Mutating a nanobody against an acyl carrier protein

A leucine lying on a helix amid aspartates and glutamates was the most distinctive residue of this site, a hydrophobic spot on a strongly acidic face. The target was an acyl carrier protein from Erysipelotrichaceae, and the binder was a nanobody of 118 residues.

Target sequence: MIKFWQGESLMNYLEVLDQLVREYAPDHHNLTPETTFEELGMDGIDLVDFMLKVEEKFDIVVPDSKMLDLHSIQDVLDMISESTGQEEKY

Starting nanobody: QVQLQESGGGLVQAGGSLRLSCAASAAGFSIRFMGWYRQAPGKERAAAAAAGDEGVAVAADSVKGRFTISRDNAKNTVYLQMNSLKPEDTAVYYCAAVLRGGPRTWYWGQGTQVTVSS

Nothing here was measured: the structures were computed, and every judgment about binding was inferred from them. Residues are numbered sequentially along each chain, without an antibody numbering scheme.

That leucine, target L52, formed a nonpolar patch with G44, I45, V48 and L68, bordered by the acids D43, D49, E55, E56, D59 and D64. The nanobody met this surface with all three CDRs and part of its framework. Each mutant was compared with the parent sequence, meaning the best design up to that point.

1. V58P with R104Y was expected to leave binding about as it was. In CDR2, proline kept the valine's contacts with target G44, I45, V48 and L68. In CDR3, tyrosine gave up the arginine's salt bridges to target E55 and D59 and its hydrogen bond to the I60 backbone, lying instead against L52, E55 and E56. Binder F33 lost L52. The ring's packing may have offset the lost charge, though the two mutations were not separated. Neither was kept.

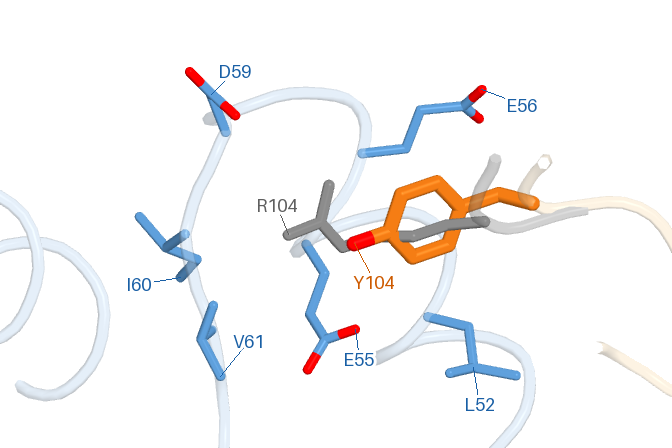
Close-up of R104Y with target L52, E55, E56, D59, I60 and V61; in the close-ups the old side chain is gray, the new one orange and the target's residues blue. Each close-up shows one of several predicted models, with close polar atoms joined by dashes; the text follows the consensus of the predictions, so the two can differ.

2. The R32M mutant was predicted to engage the target far less strongly than the parent sequence. R32, in CDR1, had formed salt bridges with target E55 and D64 while hydrogen bonding to the V62 backbone. Methionine has much of arginine's length but neither its charge nor its hydrogen bond donors, and the mutant could not be placed reliably on the target. This suggested that the arginine anchored the complex.

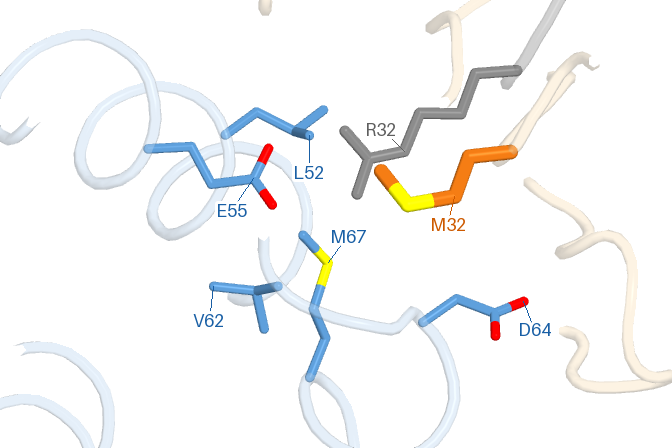
Close-up of R32M with target L52, E55, V62, D64 and M67.

3. D53E with R104L made the nanobody a less potent binder than the parent sequence, by prediction. D53, in CDR2, had sat near the like charge of target D64; the glutamate made no lasting contact, and binder E54 and V56 also drew away from D64. Leucine at 104 still touched target E55 and E56 but had none of the arginine's polar bonds and, unlike the tyrosine, did not reach L52. Either mutation could have been responsible.

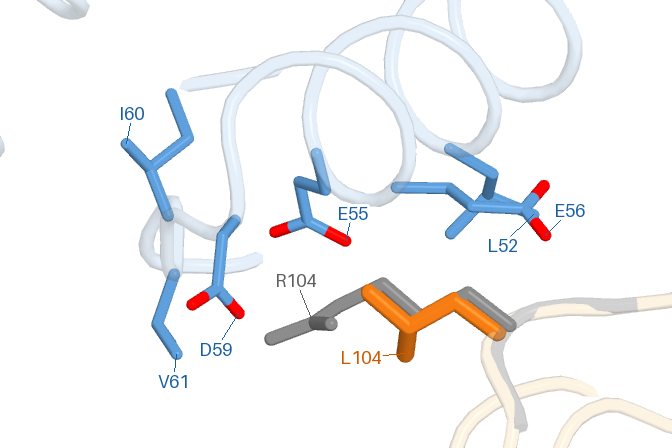
Close-up of R104L with target L52, E55, E56, D59, I60 and V61.

4. As a variant of the parent sequence, R32Y with D53W was computed to be a much weaker binder. No trustworthy arrangement of the complex emerged, so there were no new contacts to read. Tyrosine could not supply the positive charge that R32 had placed between target E55 and D64. Given the methionine result, that loss was probably enough, which left the effect of tryptophan at 53 unknown.

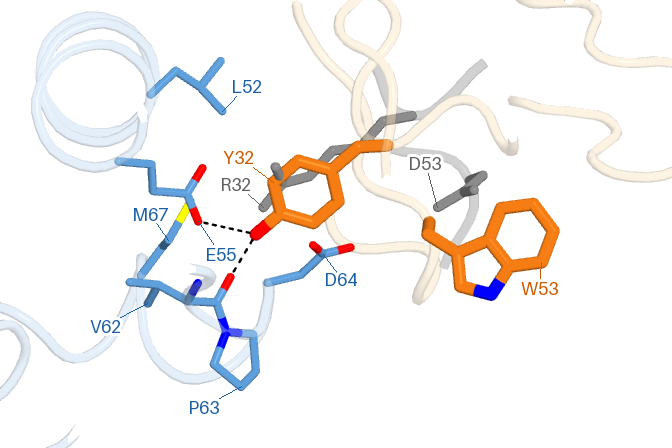
Close-up of R32Y and D53W with target L52, E55, V62, P63, D64 and M67.

5. R104N was expected to improve binding. The arginine's bonds to target E55, D59 and I60 gave way to a closer fit along the helix: asparagine hydrogen bonded to E55 and to the L52 backbone, rested against L52 and E56, and bonded to E56 through its own backbone. A short amide can both donate and accept hydrogen bonds, which apparently made up for the charge in this setting. The mutant became the parent sequence.

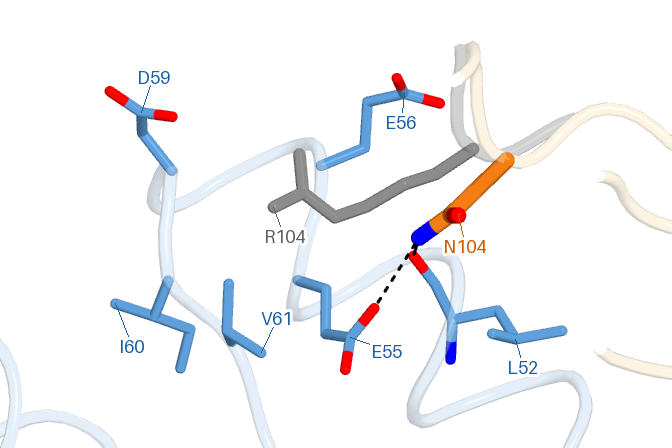
Close-up of R104N with target L52, E55, E56, D59, I60 and V61.

6. The R32K mutant engaged the target less strongly than the parent sequence in the prediction. Lysine kept the salt bridge to target E55 and leaned on L52, but lost both D64 and the V62 backbone. Charge seemed sufficient to preserve the binding mode, while spanning the two acids probably required arginine's broad guanidinium group.

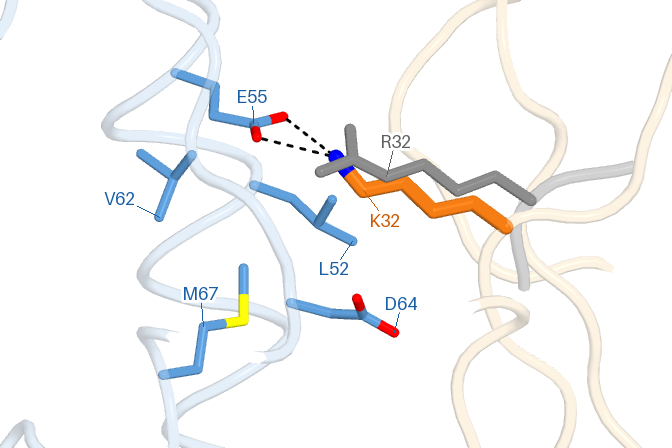
Close-up of R32K with target L52, E55, V62, D64 and M67.

7. V58Q lowered the nanobody's predicted potency relative to the parent sequence. Glutamine stayed against target G44 and I45 but no longer touched V48 or L68. Binder A50 also lost I45 and N104 lost L52, although framework Y37 picked up a hydrogen bond to target D49. A longer, polar side chain was presumably a poor match for the nonpolar surface the valine had covered.

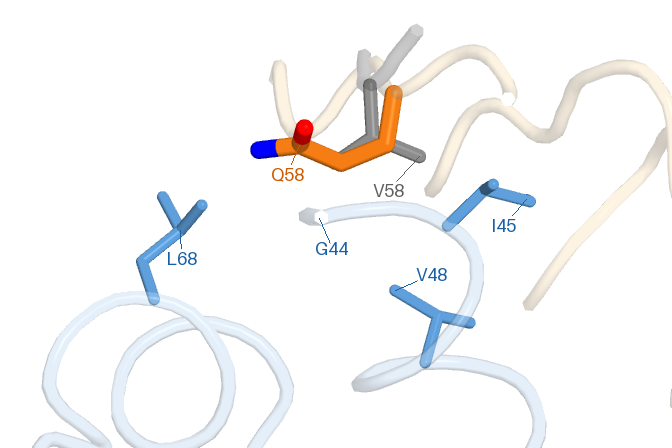
Close-up of V58Q with target G44, I45, V48 and L68.

8. F33L with P103Y was modelled as a weaker binder than the parent sequence. In CDR1, leucine retained target V48 and L52 but lost the phenylalanine's contact with D64. In CDR3, where proline had only grazed target E56, tyrosine lay against E55 and E56 and hydrogen bonded to E55. Binder R32 gained L52, and the backbones of D53 and E54 bonded to target D64, but binder R100 lost its salt bridge to D64 and N104 left L52. The losses apparently outweighed the gains, though neither mutation could be singled out.

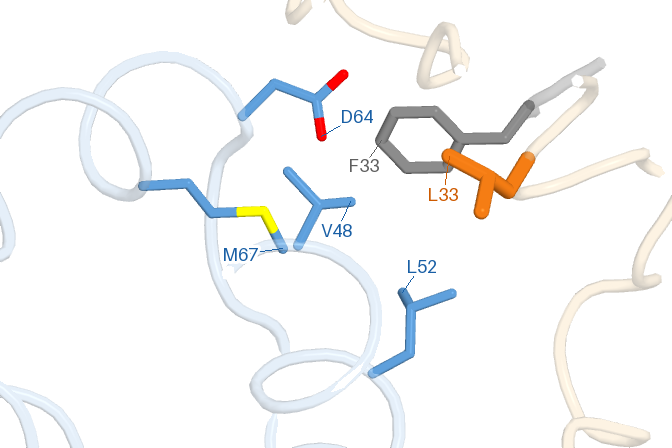
Close-up of F33L with target V48, L52, D64 and M67.

9. V98M was expected to weaken binding severely. This CDR3 residue touched target L52 both as valine and as methionine, so the visible changes lay elsewhere: binder A50 lost I45, and N104 lost its packing against L52 and its backbone bond to E56. The longer side chain may have propped the surfaces apart, although these contacts only partly explained so large a drop.

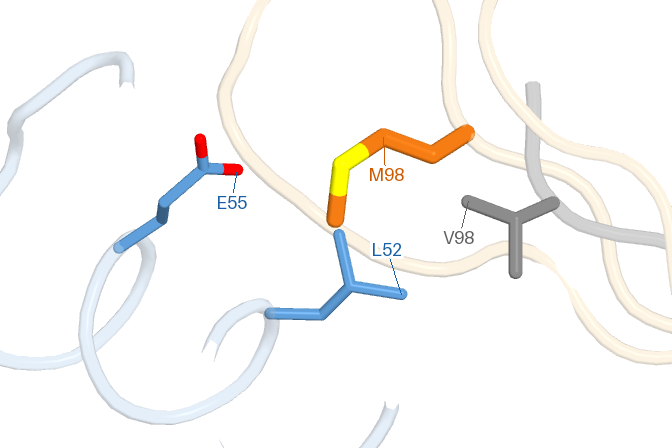
Close-up of V98M with target L52 and E55.

10. The mutant carrying F33Y and V58I was predicted to hold the target less strongly than the parent sequence. Tyrosine kept the phenylalanine's contacts and added a hydrogen bond to target D64, which binder E54 now also touched. Isoleucine kept target G44, I45 and L68 but lost V48, and binder A50 came away from I45. A poorer fit at 58 was a plausible cause, but the tyrosine was not tested alone.

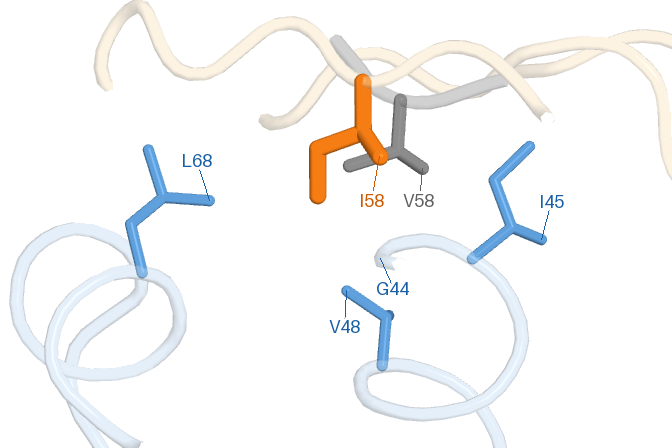
Close-up of V58I with target G44, I45, V48 and L68.

11. E54Y left the nanobody far less potent than the parent sequence, as modelled. The CDR2 glutamate had sat close to target D64, an apparently repulsive pairing, and the tyrosine found no consistent contact with the target. Removing a like charge might have been expected to help, and the contacts did not explain the loss.

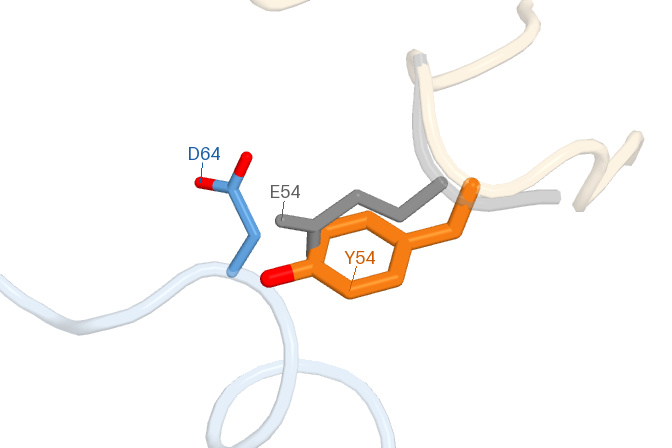
Close-up of E54Y with target D64, the old binder laid onto the new pose.

12. As a variant of the parent sequence, V56Y was a weaker binder in the calculation. This CDR2 valine had rested against target D64 and L68. Tyrosine kept L68 and traded D64 for V48, while binder V58 lost V48. The ring seemed to displace its neighbour on the hydrophobic patch instead of extending the coverage.

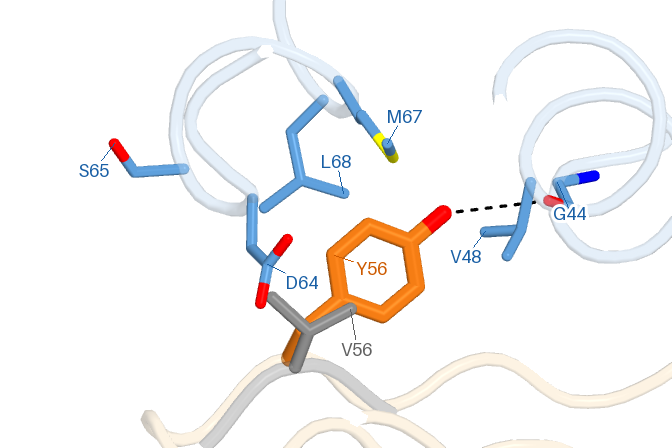
Close-up of V56Y with target G44, V48, D64, S65, M67 and L68.

13. E54Q was expected to leave binding essentially unchanged. Glutamine removed the negative charge near target D64 and only brushed that residue. The repulsion therefore seemed to cost little, and the earlier tyrosine had more likely suffered from its bulk or shape than from the missing charge. The parent sequence was retained.

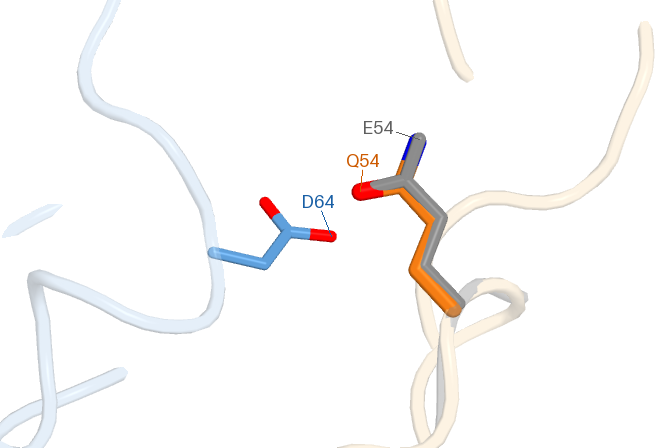
Close-up of E54Q with target D64.

14. The V58H mutant was computed to engage the target much less strongly than the parent sequence. Histidine touched target G44, I45 and L68 but, like glutamine and isoleucine before it, missed V48. Binder V56 lost D64, while F33 gained M67. A rigid, polar ring probably fitted badly where a small aliphatic side chain had sat.

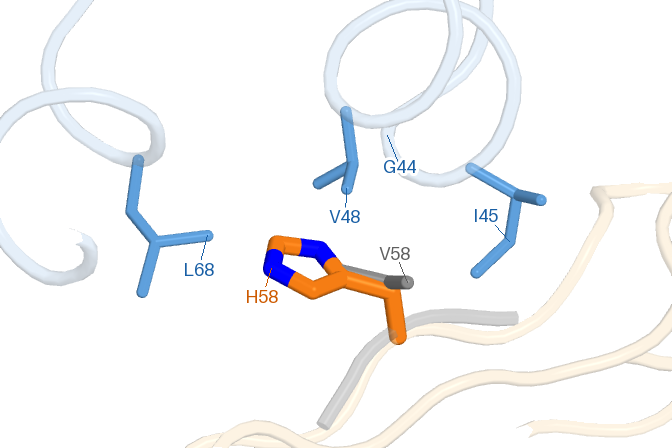
Close-up of V58H with target G44, I45, V48 and L68.

15. A50I with W106K raised the nanobody's predicted potency above that of the parent sequence. In CDR2, alanine had reached only target I45, whereas isoleucine also covered V48 and D49. In CDR3, lysine replaced the tryptophan's hydrogen bond to D49 with a salt bridge, and binder Y37 both bonded to and pressed against that aspartate. Binder F33 moved from V48 to M67, V56 lost L68, and N104 lost its bond to the L52 backbone. Fuller packing and a complementary charge could each have helped, and both mutations entered the parent sequence.

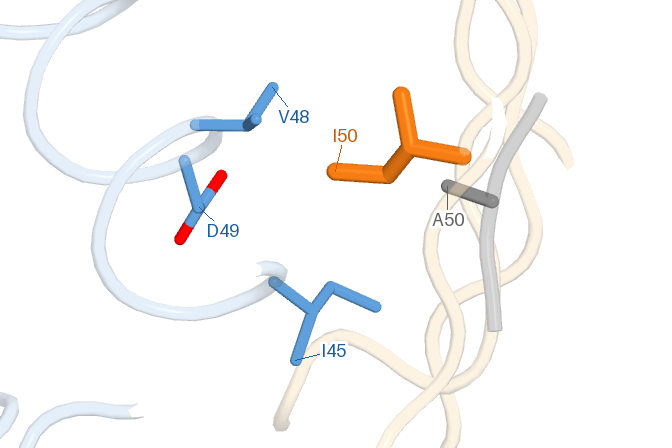
Close-up of A50I with target I45, V48 and D49.

16. A59I with G102R was predicted to be a far weaker binder than the parent sequence. Position 59, in CDR2, only skimmed target I45 before and after, and neither residue at 102 held a contact with the target. Nearby in CDR3, however, N104 lost a hydrogen bond it had been making to the target I60 backbone, and T105 lost one to E56. Glycine allows backbone conformations that arginine disfavours, so the loop may have been reshaped.

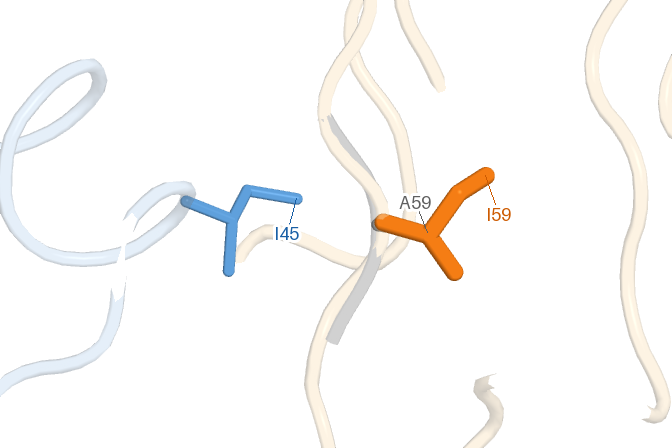
Close-up of A59I with target I45.

17. D53P with V58M was expected to weaken binding greatly. Proline removed a like charge and rested against target D64, and methionine kept all the valine's contacts. Yet binder I50 lost V48 and D49, and E54 moved away from D64, while T105 gained packing against E56. A backbone constrained by proline or a longer side chain at 58 could each have unsettled CDR2.

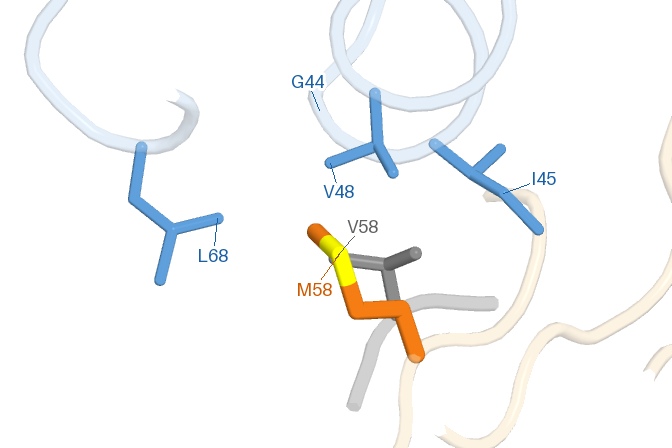
Close-up of V58M with target G44, I45, V48 and L68.

18. The mutant carrying A59I and N104R was predicted to engage the target more strongly than the parent sequence. I59 again made only a glancing contact with target I45. In this parent, N104 had been hydrogen bonding to target D59 and the I60 backbone, away from its earlier seat on the helix. The restored arginine formed a salt bridge with D59 and lay along E56, D59 and I60, and binder V98 gained contact with L52. The charge plausibly suited that location, though A59I may have contributed. Both were kept, and the result pointed to G102R as the likelier problem in mutant 16.

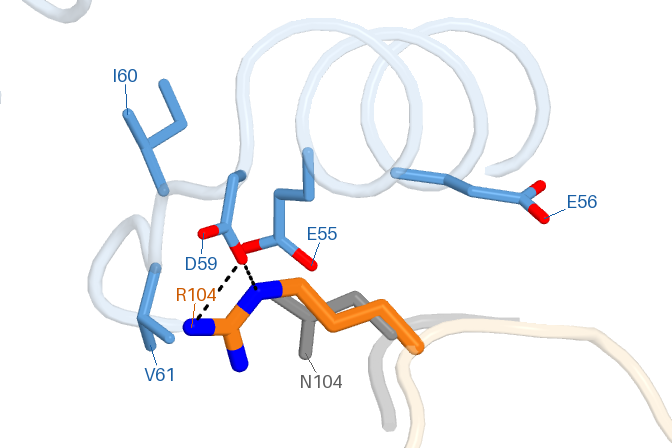
Close-up of N104R with target E55, E56, D59, I60 and V61.

This last mutant was the best of the run, predicted to bind far better than the starting nanobody and with a confidently modelled interface. With position 104 back to arginine, it differed from the start only by A50I, A59I and W106K.

Final nanobody: QVQLQESGGGLVQAGGSLRLSCAASAAGFSIRFMGWYRQAPGKERAAAAIAGDEGVAVIADSVKGRFTISRDNAKNTVYLQMNSLKPEDTAVYYCAAVLRGGPRTKYWGQGTQVTVSS

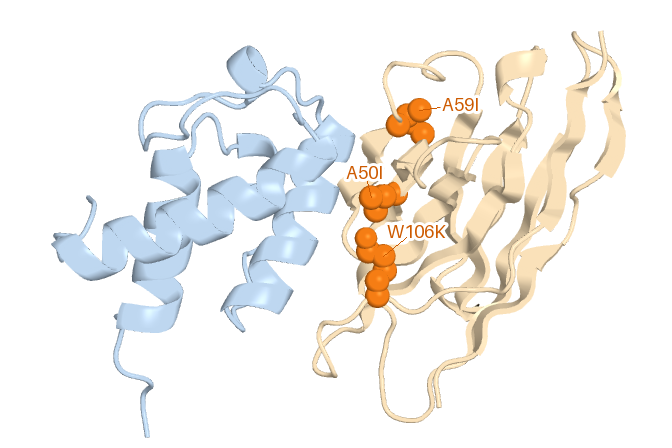
The whole final complex, with the target in pale blue, the binder in pale orange and the side chains that differ from the start as orange spheres.

Overall, the predictions favored closely fitted hydrophobic residues on the target's nonpolar patch, with positive charges aimed at the acids around it. The clearest preference was for binder R32, spanning target E55, D64 and the V62 backbone; even lysine fell short. Binder R100 also paired with D64, while K106 and Y37 met D49. Position 104 depended on its context: asparagine was favored at first, and arginine, paired with target D59, in the later background.

On the patch, the predictions favored compact valines at binder positions 56, 58 and 98, with F33 over target L52. There appeared to be room for a larger aliphatic residue at 50, where isoleucine covered target I45 and V48, though it was only tried alongside K106. The changes to avoid were neutral residues at 32, larger or polar ones at 58, bulkier ones at 54, 56 and 98, and probably the loss of G102. Neutralizing binder E54 brought no predicted gain, and an extra arginine with no acidic partner was no help even against so negative a surface.